The target is a DUF4189 domain-containing protein from Hyphomicrobiales, and the binder is a 70-residue minibinder. Every structure and every binding effect described here is a computed prediction, not a measurement.

Target sequence: MGKLGIEANPNGTHIGRSMGLALATLLALATPAAARTMTSDDALDALPDPEGYQLVISNDGLQPDAVQNLSAMLVDTIGEDHFFGAIYAFLPENSQQLSIHLRTGLHTLDAAERSALSDCEAERSPEDSECRLLGQVLPDEDIEGAPELSHEAMYAFVQSAPQMDGPIVVARSQNTTAWSMWSGEDTRQSALDECNEAVEAGGFEPDCDIIIDDAP

Starting design: MEVEIHRFDRLGRRFLIYPLNDLKNEDLEIEMLEFVFPRDISDEKFKEYVKEIRKLVKEFRKKVKEKLKK

Folding the sequences together gives this model.
């Protein structure tokens, strides 16, 4: 029996996983491109070094010094658990204190945006301002053509995949930060089960799919 | 500008009040308050704690400002 967080099959290597919590507000992100998997070798070739992130602020109507202060505050708050993230905010009626709702560590920008918006709307009253996108937390480098994964999952894959034996499978949650990585023959179901177990442990409906697959 | 930040990440759920620039003098500076909750806290319990924290922070600011007045 393995421990939560590190699970390996007898013939494979399980490296890294992270659990996260996100609202299971399920708008299907069914794009034809998102349904396509790729091999671990192709994924490694497409992924840059995933060390950094960038914070993109939507600053319509904000003064430059307000943007600078807000950016510094958000960077301090974001820390090491960063892309993909999104930030929504509203101004409560009769208040000068912005209510900011930040989600980080999701596997796609769209998931981060849906989650942060859902959090923002859940806090807002009808009398308050509308929730507005304040910012996005994105990879520092262009990852076009690469599998969409959170920083933690992407970093773990890049660091571990070259040292793993046998075919590699990576599963990730569509709406949470959960993911899993397995190696060895016939590990697809193990990857899905571990990923979905983490999703369910957080109180959400299973929604993991396979994004990296060295088909046997 | 003063903000509340509701953060949810893989490490947990957090509620922050930042910055608290009015709580300082030559001896003391309180820049922010951060409250950290377990990953598995329900939305309902989180909202309940945030409501109580807002009340406590309001009272805390009032008491600290009185003390710093001297």
């Amino acid at each position: 029996m393995g421990k939560l967080g590190i699970e390996a099959n007898p013939n494979g290597t399980h490296i890294g996983r992270s659990m996260g919590l996100a609202l299971a507000t399920l708008l299907a992100l069914a794009t034809p491109a998102a349904a396509r998997t790729m091999t671990s070798d192709d994924a490694l070739d497409a992924l840059p070094d995933p060390e950094g992130y960038q914070l993109v602020i939507s600053n319509d109507g904000l003064q430059p010094d307000a943007v600078q202060n807000l950016s510094a505050m958000l960077v301090d708050t974001i820390g090491e658990d960063h892309f993909f993230g999104a930030i929504y905010a509203f101004l409560p009626e009769n208040s000068q204190q912005l209510s900011i709702h930040l989600r980080t560590g999701l596997h796609t920008l769209d998931a981060a945006e849906r989650s942060a918006l859902s959090d923002c709307e859940a806090e807002r009253s009808p009398e308050d301002s509308e929730c507005r996108l304040l910012g996005q937390v994105l990879p520092d480098e262009d990852i076009e053509g690469a599998p969409e994964l959170s920083h933690e999952a992407m970093y773990a894959f890049v660091q571990s995949a070259p040292q793993m034996d046998g075919p590699i499978v990576v599963a990730r949650s569509q709406n949470t930060t959960a993911w899993s990585m397995w190696s060895g023959e016939d590990t697809r179901q193990s990857a899905l089960d571990e990923c979905n177990e983490a999703v369910e442990a957080g109180g959400f409906e299973p929604d993991c799919d396979i994004i990296i697959d060295d088909a046997p | 500008m003063e903000v509340e930040i509701h953060r949810f990440d893989r490490l947990g759920r957090r509620f922050l009040i930042y910055p608290l620039n009015d709580l300082k003098n030559e001896d003391l500076e309180i820049e922010m308050l951060e409250f950290v909750f377990p990953r598995d806290i329900s939305d309902e319990k989180f909202k309940e704690y945030v409501k109580e924290i807002r009340k406590l922070v309001k009272e805390f600011r009032k008491k600290v400002k009185e003390k710093l007045k001297k």

The starting design sits with its first strand alongside a target strand. Binder residues E4, H6 and F8 pair backbone to backbone with target residues L98, I100 and L102. Between them, binder V3 and I5 rest on target M73, T77 and I100, while binder E4 lies against target Q97. Binder R7 uses its side chain to hydrogen-bond the backbone of target T77, I78 and D81, and binder R10 forms salt bridges with target D81 and E152. On the second strand, binder Y18 covers target M73. The first helix adds binder K47, whose side chain hydrogen-bonds the backbone of target A122, and binder R54, which forms a salt bridge with target E123.

## Candidate 1: L28I

The first candidate replaces leucine with isoleucine at binder position 28, in a loop. The substitution is predicted to be neutral, and the working design stays as it is. Neither L28 nor I28 has a steady contact with the target. The two side chains are also the same size and equally greasy, so little change is to be expected.

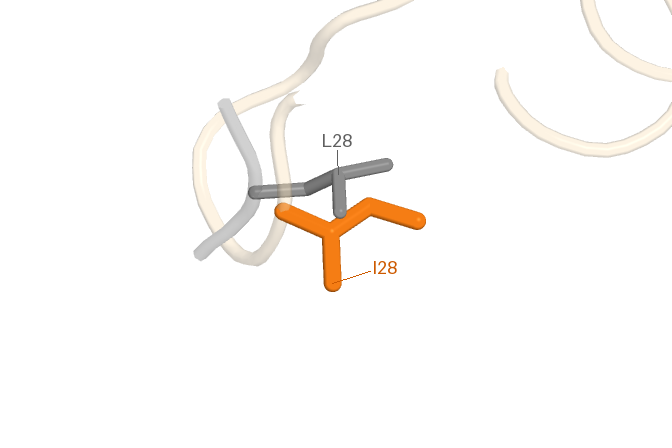
L28I, with the old side chain in gray and the new one in orange; target residues are drawn in blue in these close-ups, but none lies close enough to appear here. Only one of the repeated predictions is pictured each time, with dashes for its possible hydrogen bonds; the text counts only contacts that most of the models share.

## Candidate 2: E4Y

This candidate puts tyrosine in place of glutamate at binder position 4, in the middle of the first strand. Predicted binding is far weaker, and the substitution is dropped. E4 lies against target Q97 and pairs through its backbone with target L98 and I100. For Y4 the model gives no placement reliable enough to read contacts from. Losing the acidic group beside a polar glutamine is a plausible reason.

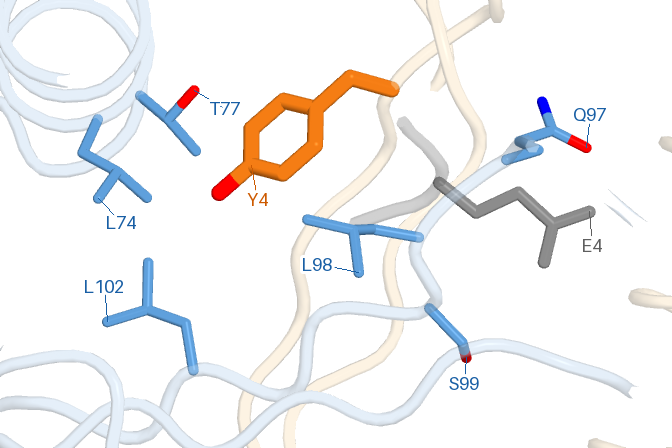
E4Y, laid onto the earlier design's pose, with target L74, T77, Q97, L98, S99 and L102.

## Candidate 3: F15Y/Y18I

Two substitutions on the binder's second strand come together: F15Y and Y18I. The modelled interaction gets stronger, and both are carried forward. Position 15 has no steady target contact before or after. Y18 covers target M73, whereas I18 only grazes target Q97. The binder also shifts, and H6 loses its contact with target E123, R7 its side-chain hydrogen bond to the backbone of D81, and F8 its backbone pairing with L102. These losses don't explain a gain, and the pair leaves open which substitution matters.

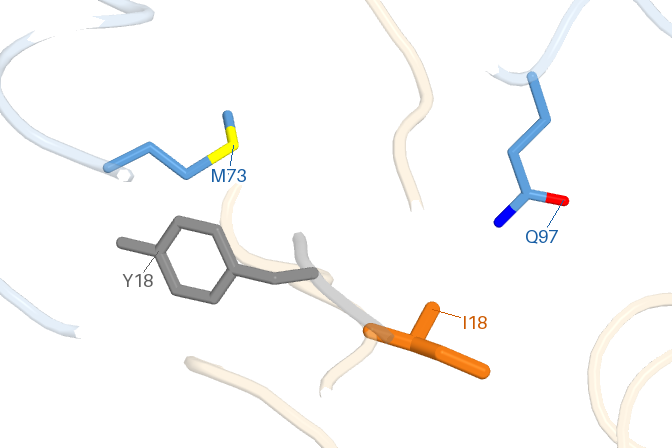
Y18I, with target M73 and Q97.

## Candidate 4: E2L/F8L

Here leucine replaces both E2 and F8 on the first strand. The candidate finishes level with the working design in the prediction and is not kept. L2 still lies against target Q97 and pairs with L98 through its backbone, and L8 still covers target R103. Elsewhere, binder E4 gains a hydrogen bond to target Q97 and R10 touches T177, while V3 loses L98. With both sites keeping their contacts, a flat result is unsurprising.

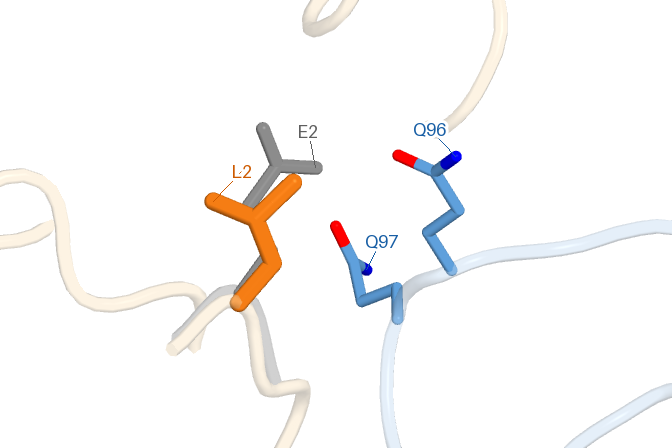
E2L, with target Q96 and Q97.

## Candidate 5: M32P

In a binder loop, methionine 32 becomes proline. Computed binding goes up, and P32 joins the working design. M32 has only a faint contact with target D76, and P32 has no steady one. The visible changes lie elsewhere: binder E4 now hydrogen-bonds target Q97 and S99, and K47 reaches E123, while V3 gives up L98 and I5 gives up M73. The new polar contacts may account for the gain, though the contacts don't show how position 32 brings them about.

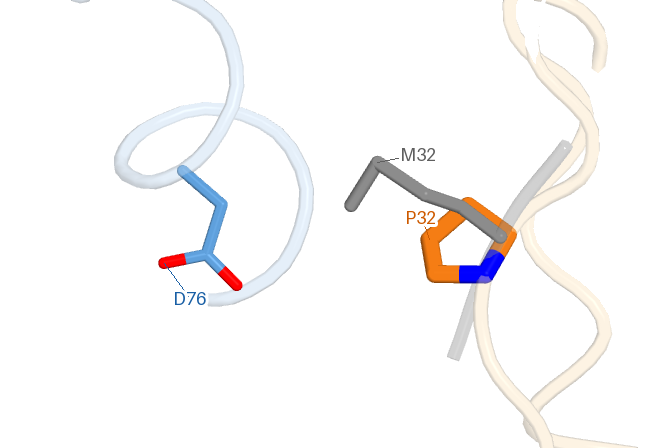
M32P, with target D76.

## Candidate 6: E4I/V50A

This candidate joins E4I on the first strand to V50A on the first helix. It comes out far behind in the prediction, and the working design is unchanged. E4 hydrogen-bonds target Q97 and S99; I4 keeps only the backbone pairing with L98 and I100. V50 merely brushes target E123, and A50 has no steady contact. Binder H6 and R54 gain polar contacts with E123 and F8 reaches D119, but R61 loses its hydrogen bond to Q97. A greasy side chain cannot replace the hydrogen bonds of E4, which probably contributes, though V50A is not separated from it.

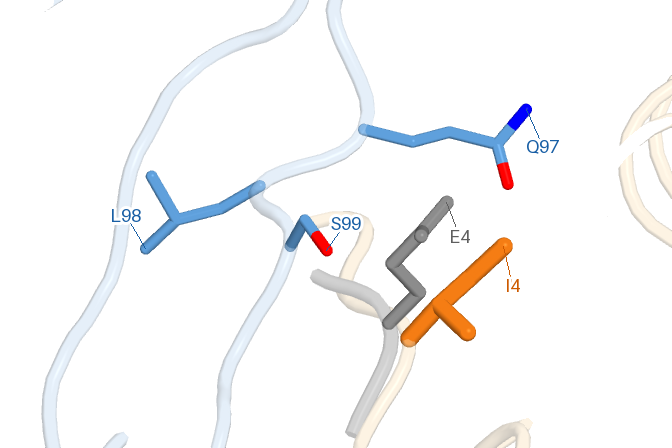
E4I, with target Q97, L98 and S99.

## Candidate 7: E4D/I5V

Two neighbors on the first strand are each trimmed: E4D and I5V. The pair is predicted to be neutral and is left out. D4 holds its hydrogen bond to target Q97 and its backbone pairing, but loses S99. V5 still touches target T77 and I100 and picks up L102 in place of L74. The pose moves a little, with binder N21 gaining M73 as V3 loses it. Both substitutions preserve the character of the side chain, acidic at 4 and greasy at 5, which may be why little is lost.

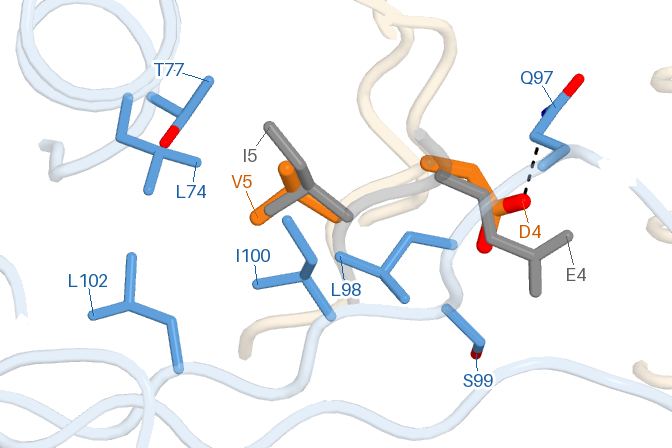
E4D and I5V, with target L74, T77, Q97, L98, S99, I100 and L102.

## Candidate 8: D9E

At the end of the binder's first strand, aspartate 9 becomes glutamate. Predicted binding is far weaker, so D9 stays. In the working design D9 makes only slight contact with target T13, and E9 has no dependable modelled position. The contacts don't explain so large a drop. Since the charge is unchanged, the longer side chain may be the difficulty.

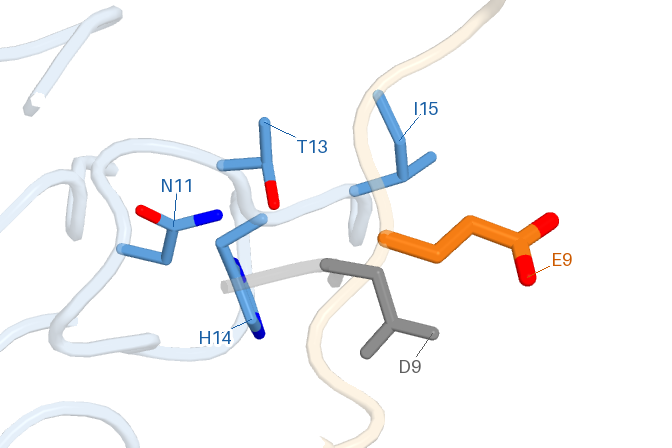
D9E, laid onto the earlier design's pose, with target N11, T13, H14 and I15.

## Candidate 9: V3I/F8I

Isoleucine replaces both V3 and F8 on the first strand. The modelled interaction gets weaker, and neither substitution is kept. At the changed sites the contacts survive: I3 lies on target M73 and I100, and I8 on R103. Elsewhere, binder E4 loses its hydrogen bond to S99, K47 its contact with E123, and R61 its hydrogen bond to Q97, while M1 gains L98 and R54 a salt bridge with E123. The lost polar contacts may outweigh the gains, but the two substitutions can't be told apart.

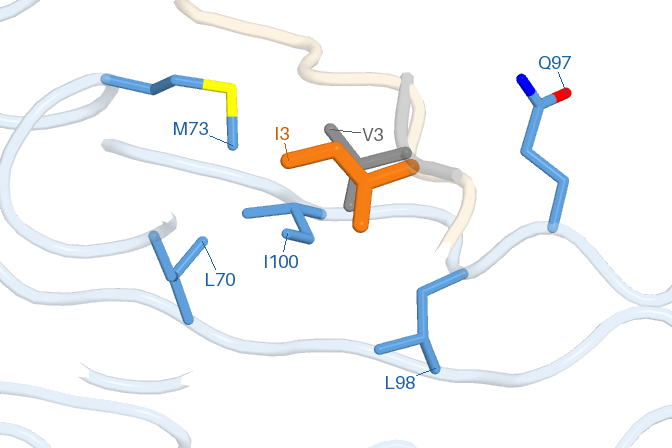
V3I, with target L70, M73, Q97, L98 and I100.

## Candidate 10: D9S

Position 9 changes again, this time from aspartate to serine. Computed binding goes down sharply, and the working design keeps D9. Again the original residue only skims target T13, and the model offers no reliable placement for S9. Serine is smaller and uncharged, while glutamate kept the charge and also failed, so charge alone doesn't seem to be enough here.

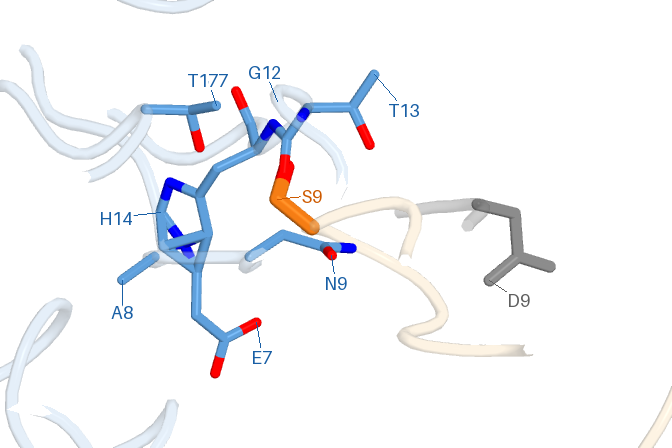
D9S, laid onto the earlier design's pose, with target E7, A8, N9, G12, T13, H14 and T177.

## Candidate 11: D9E/R39L

D9E returns, now with R39L in a binder loop. The combination is predicted to be strongly deleterious and is discarded. R39 has only marginal contact with target A201 and G202, and neither new side chain is placed dependably. Because D9E alone is already predicted to do this much harm, the result says little about R39L.

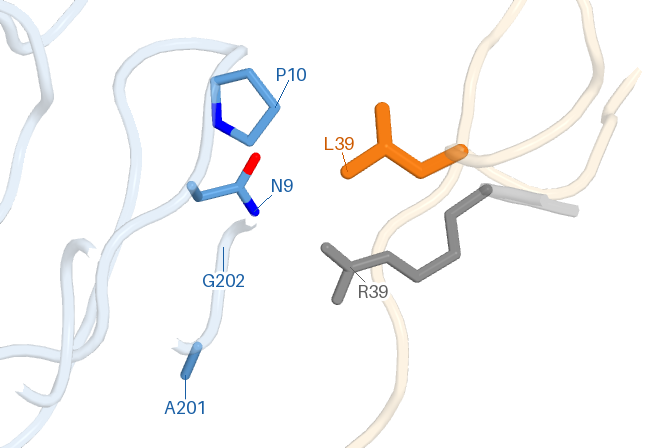
R39L, laid onto the earlier design's pose, with target N9, P10, A201 and G202.

## Candidate 12: N25G/L28I

This candidate pairs N25G with L28I, both in binder loops. It comes out ahead in the prediction, and both substitutions enter the working design. Neither position has a steady target contact before or after. The one recorded change is a new salt bridge between binder R14 and target E123, an attraction of opposite charges that may help. L28I alone is neutral on the starting design, which hints that N25G matters, but the background differs and N25G is never tried alone.

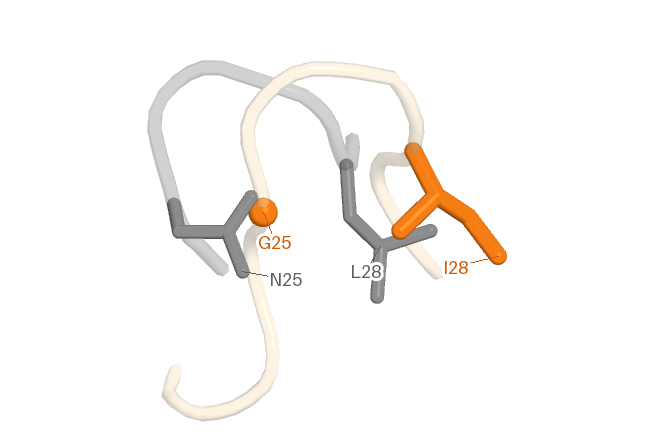
N25G and L28I, with no target residue close enough to be drawn.

## Candidate 13: H6L/F8N

On the first strand, H6 becomes leucine and F8 becomes asparagine. Predicted binding is much weaker, and both are rejected. L6 keeps its backbone pairing and its contact with target H101 but loses the hydrogen bond to S99. N8 stays on target R103 and gains a hydrogen bond to D119 and backbone pairing with L102. Binder R14 and F46 both lose E123, and R54 trades P92 for a salt bridge with E123. Leucine's lack of polarity beside S99 may be part of the cause, though the pair hides each share.

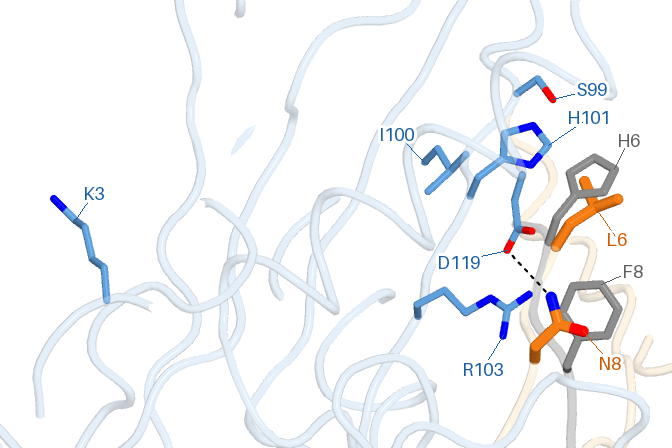
H6L and F8N, with target K3, S99, I100, H101, R103 and D119.

## Candidate 14: R10D/I17R

Here R10D reverses a charge in a loop while I17R adds one on the second strand. The candidate is predicted to be neutral overall, and the working design remains. R10 forms a salt bridge with target E152; D10 has only loose contacts with A8, N9 and N11. In exchange, R17 gains a salt bridge with target D76 and a hydrogen bond to T77, where I17 had little contact. One charge pair may be making up for the other.

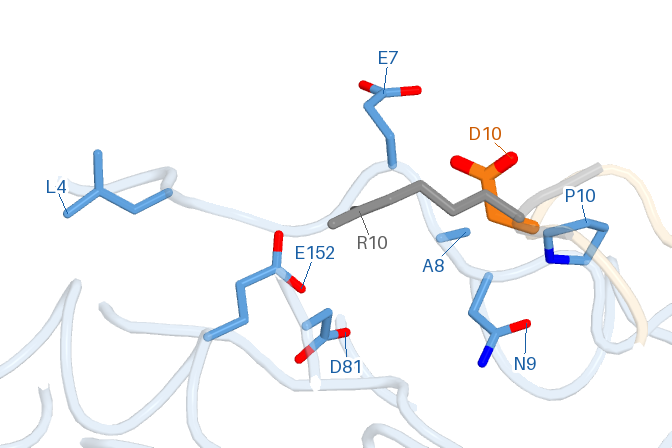
R10D, with target L4, E7, A8, N9, P10, D81 and E152.

## Candidate 15: E4Y

Tyrosine is tried at position 4 once more, now on the improved background. Predicted binding is again far weaker, and E4 stays. This time the pose is readable: Y4 keeps its backbone pairing and its contact with target Q97, but the hydrogen bonds to Q97 and S99 are gone. Binder R14 and F46 also lose E123. As before, losing the acidic group is the likeliest reason.

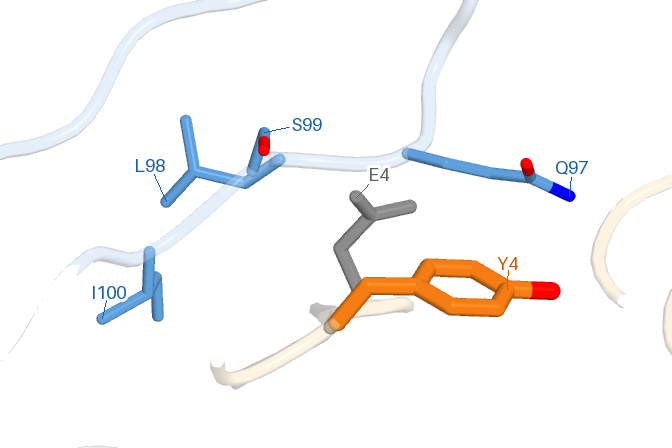
E4Y, with target Q97, L98, S99 and I100.

## The final design

The best design overall is the working design from candidate 12, carrying F15Y, Y18I, N25G, L28I and M32P. Its predicted binding is far stronger than that of the starting design, and its modelled interface is confident.

Final design: MEVEIHRFDRLGRRYLIIPLNDLKGEDIEIEPLEFVFPRDISDEKFKEYVKEIRKLVKEFRKKVKEKLKK

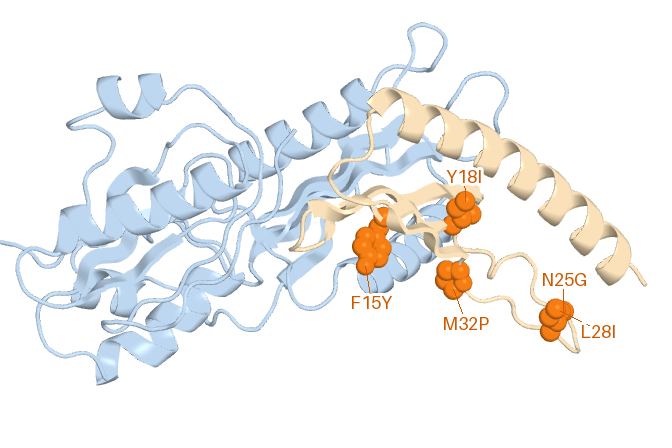
The whole final complex, with the target in pale blue, the binder in pale orange, and the side chains that differ from the start as orange spheres.

## What this target favors

The predictions favor a binder strand paired with target L98 to L102. Position 4 wants an acid that can hydrogen-bond target Q97 and S99: tyrosine fails twice by itself, isoleucine fails alongside V50A, and aspartate holds up alongside I5V. Positions 3 and 5 suit modest greasy side chains against M73 and I100. Histidine at 6 appears useful for S99, though its loss is tested only together with F8N. At 8, phenylalanine covering R103 is the safest choice, since its replacements are never tested alone. Position 9 should stay aspartate, for reasons the contacts don't reveal.

Around target E123 and E152, positive side chains such as R14, K47 and R10 fit well, although R10 seems replaceable when an arginine at 17 reaches D76. All the gains come from positions with little or no direct contact in the final design, so loops and the second strand deserve attention even when the contacts can't say why. The clearest thing to avoid is disturbing E4 or D9.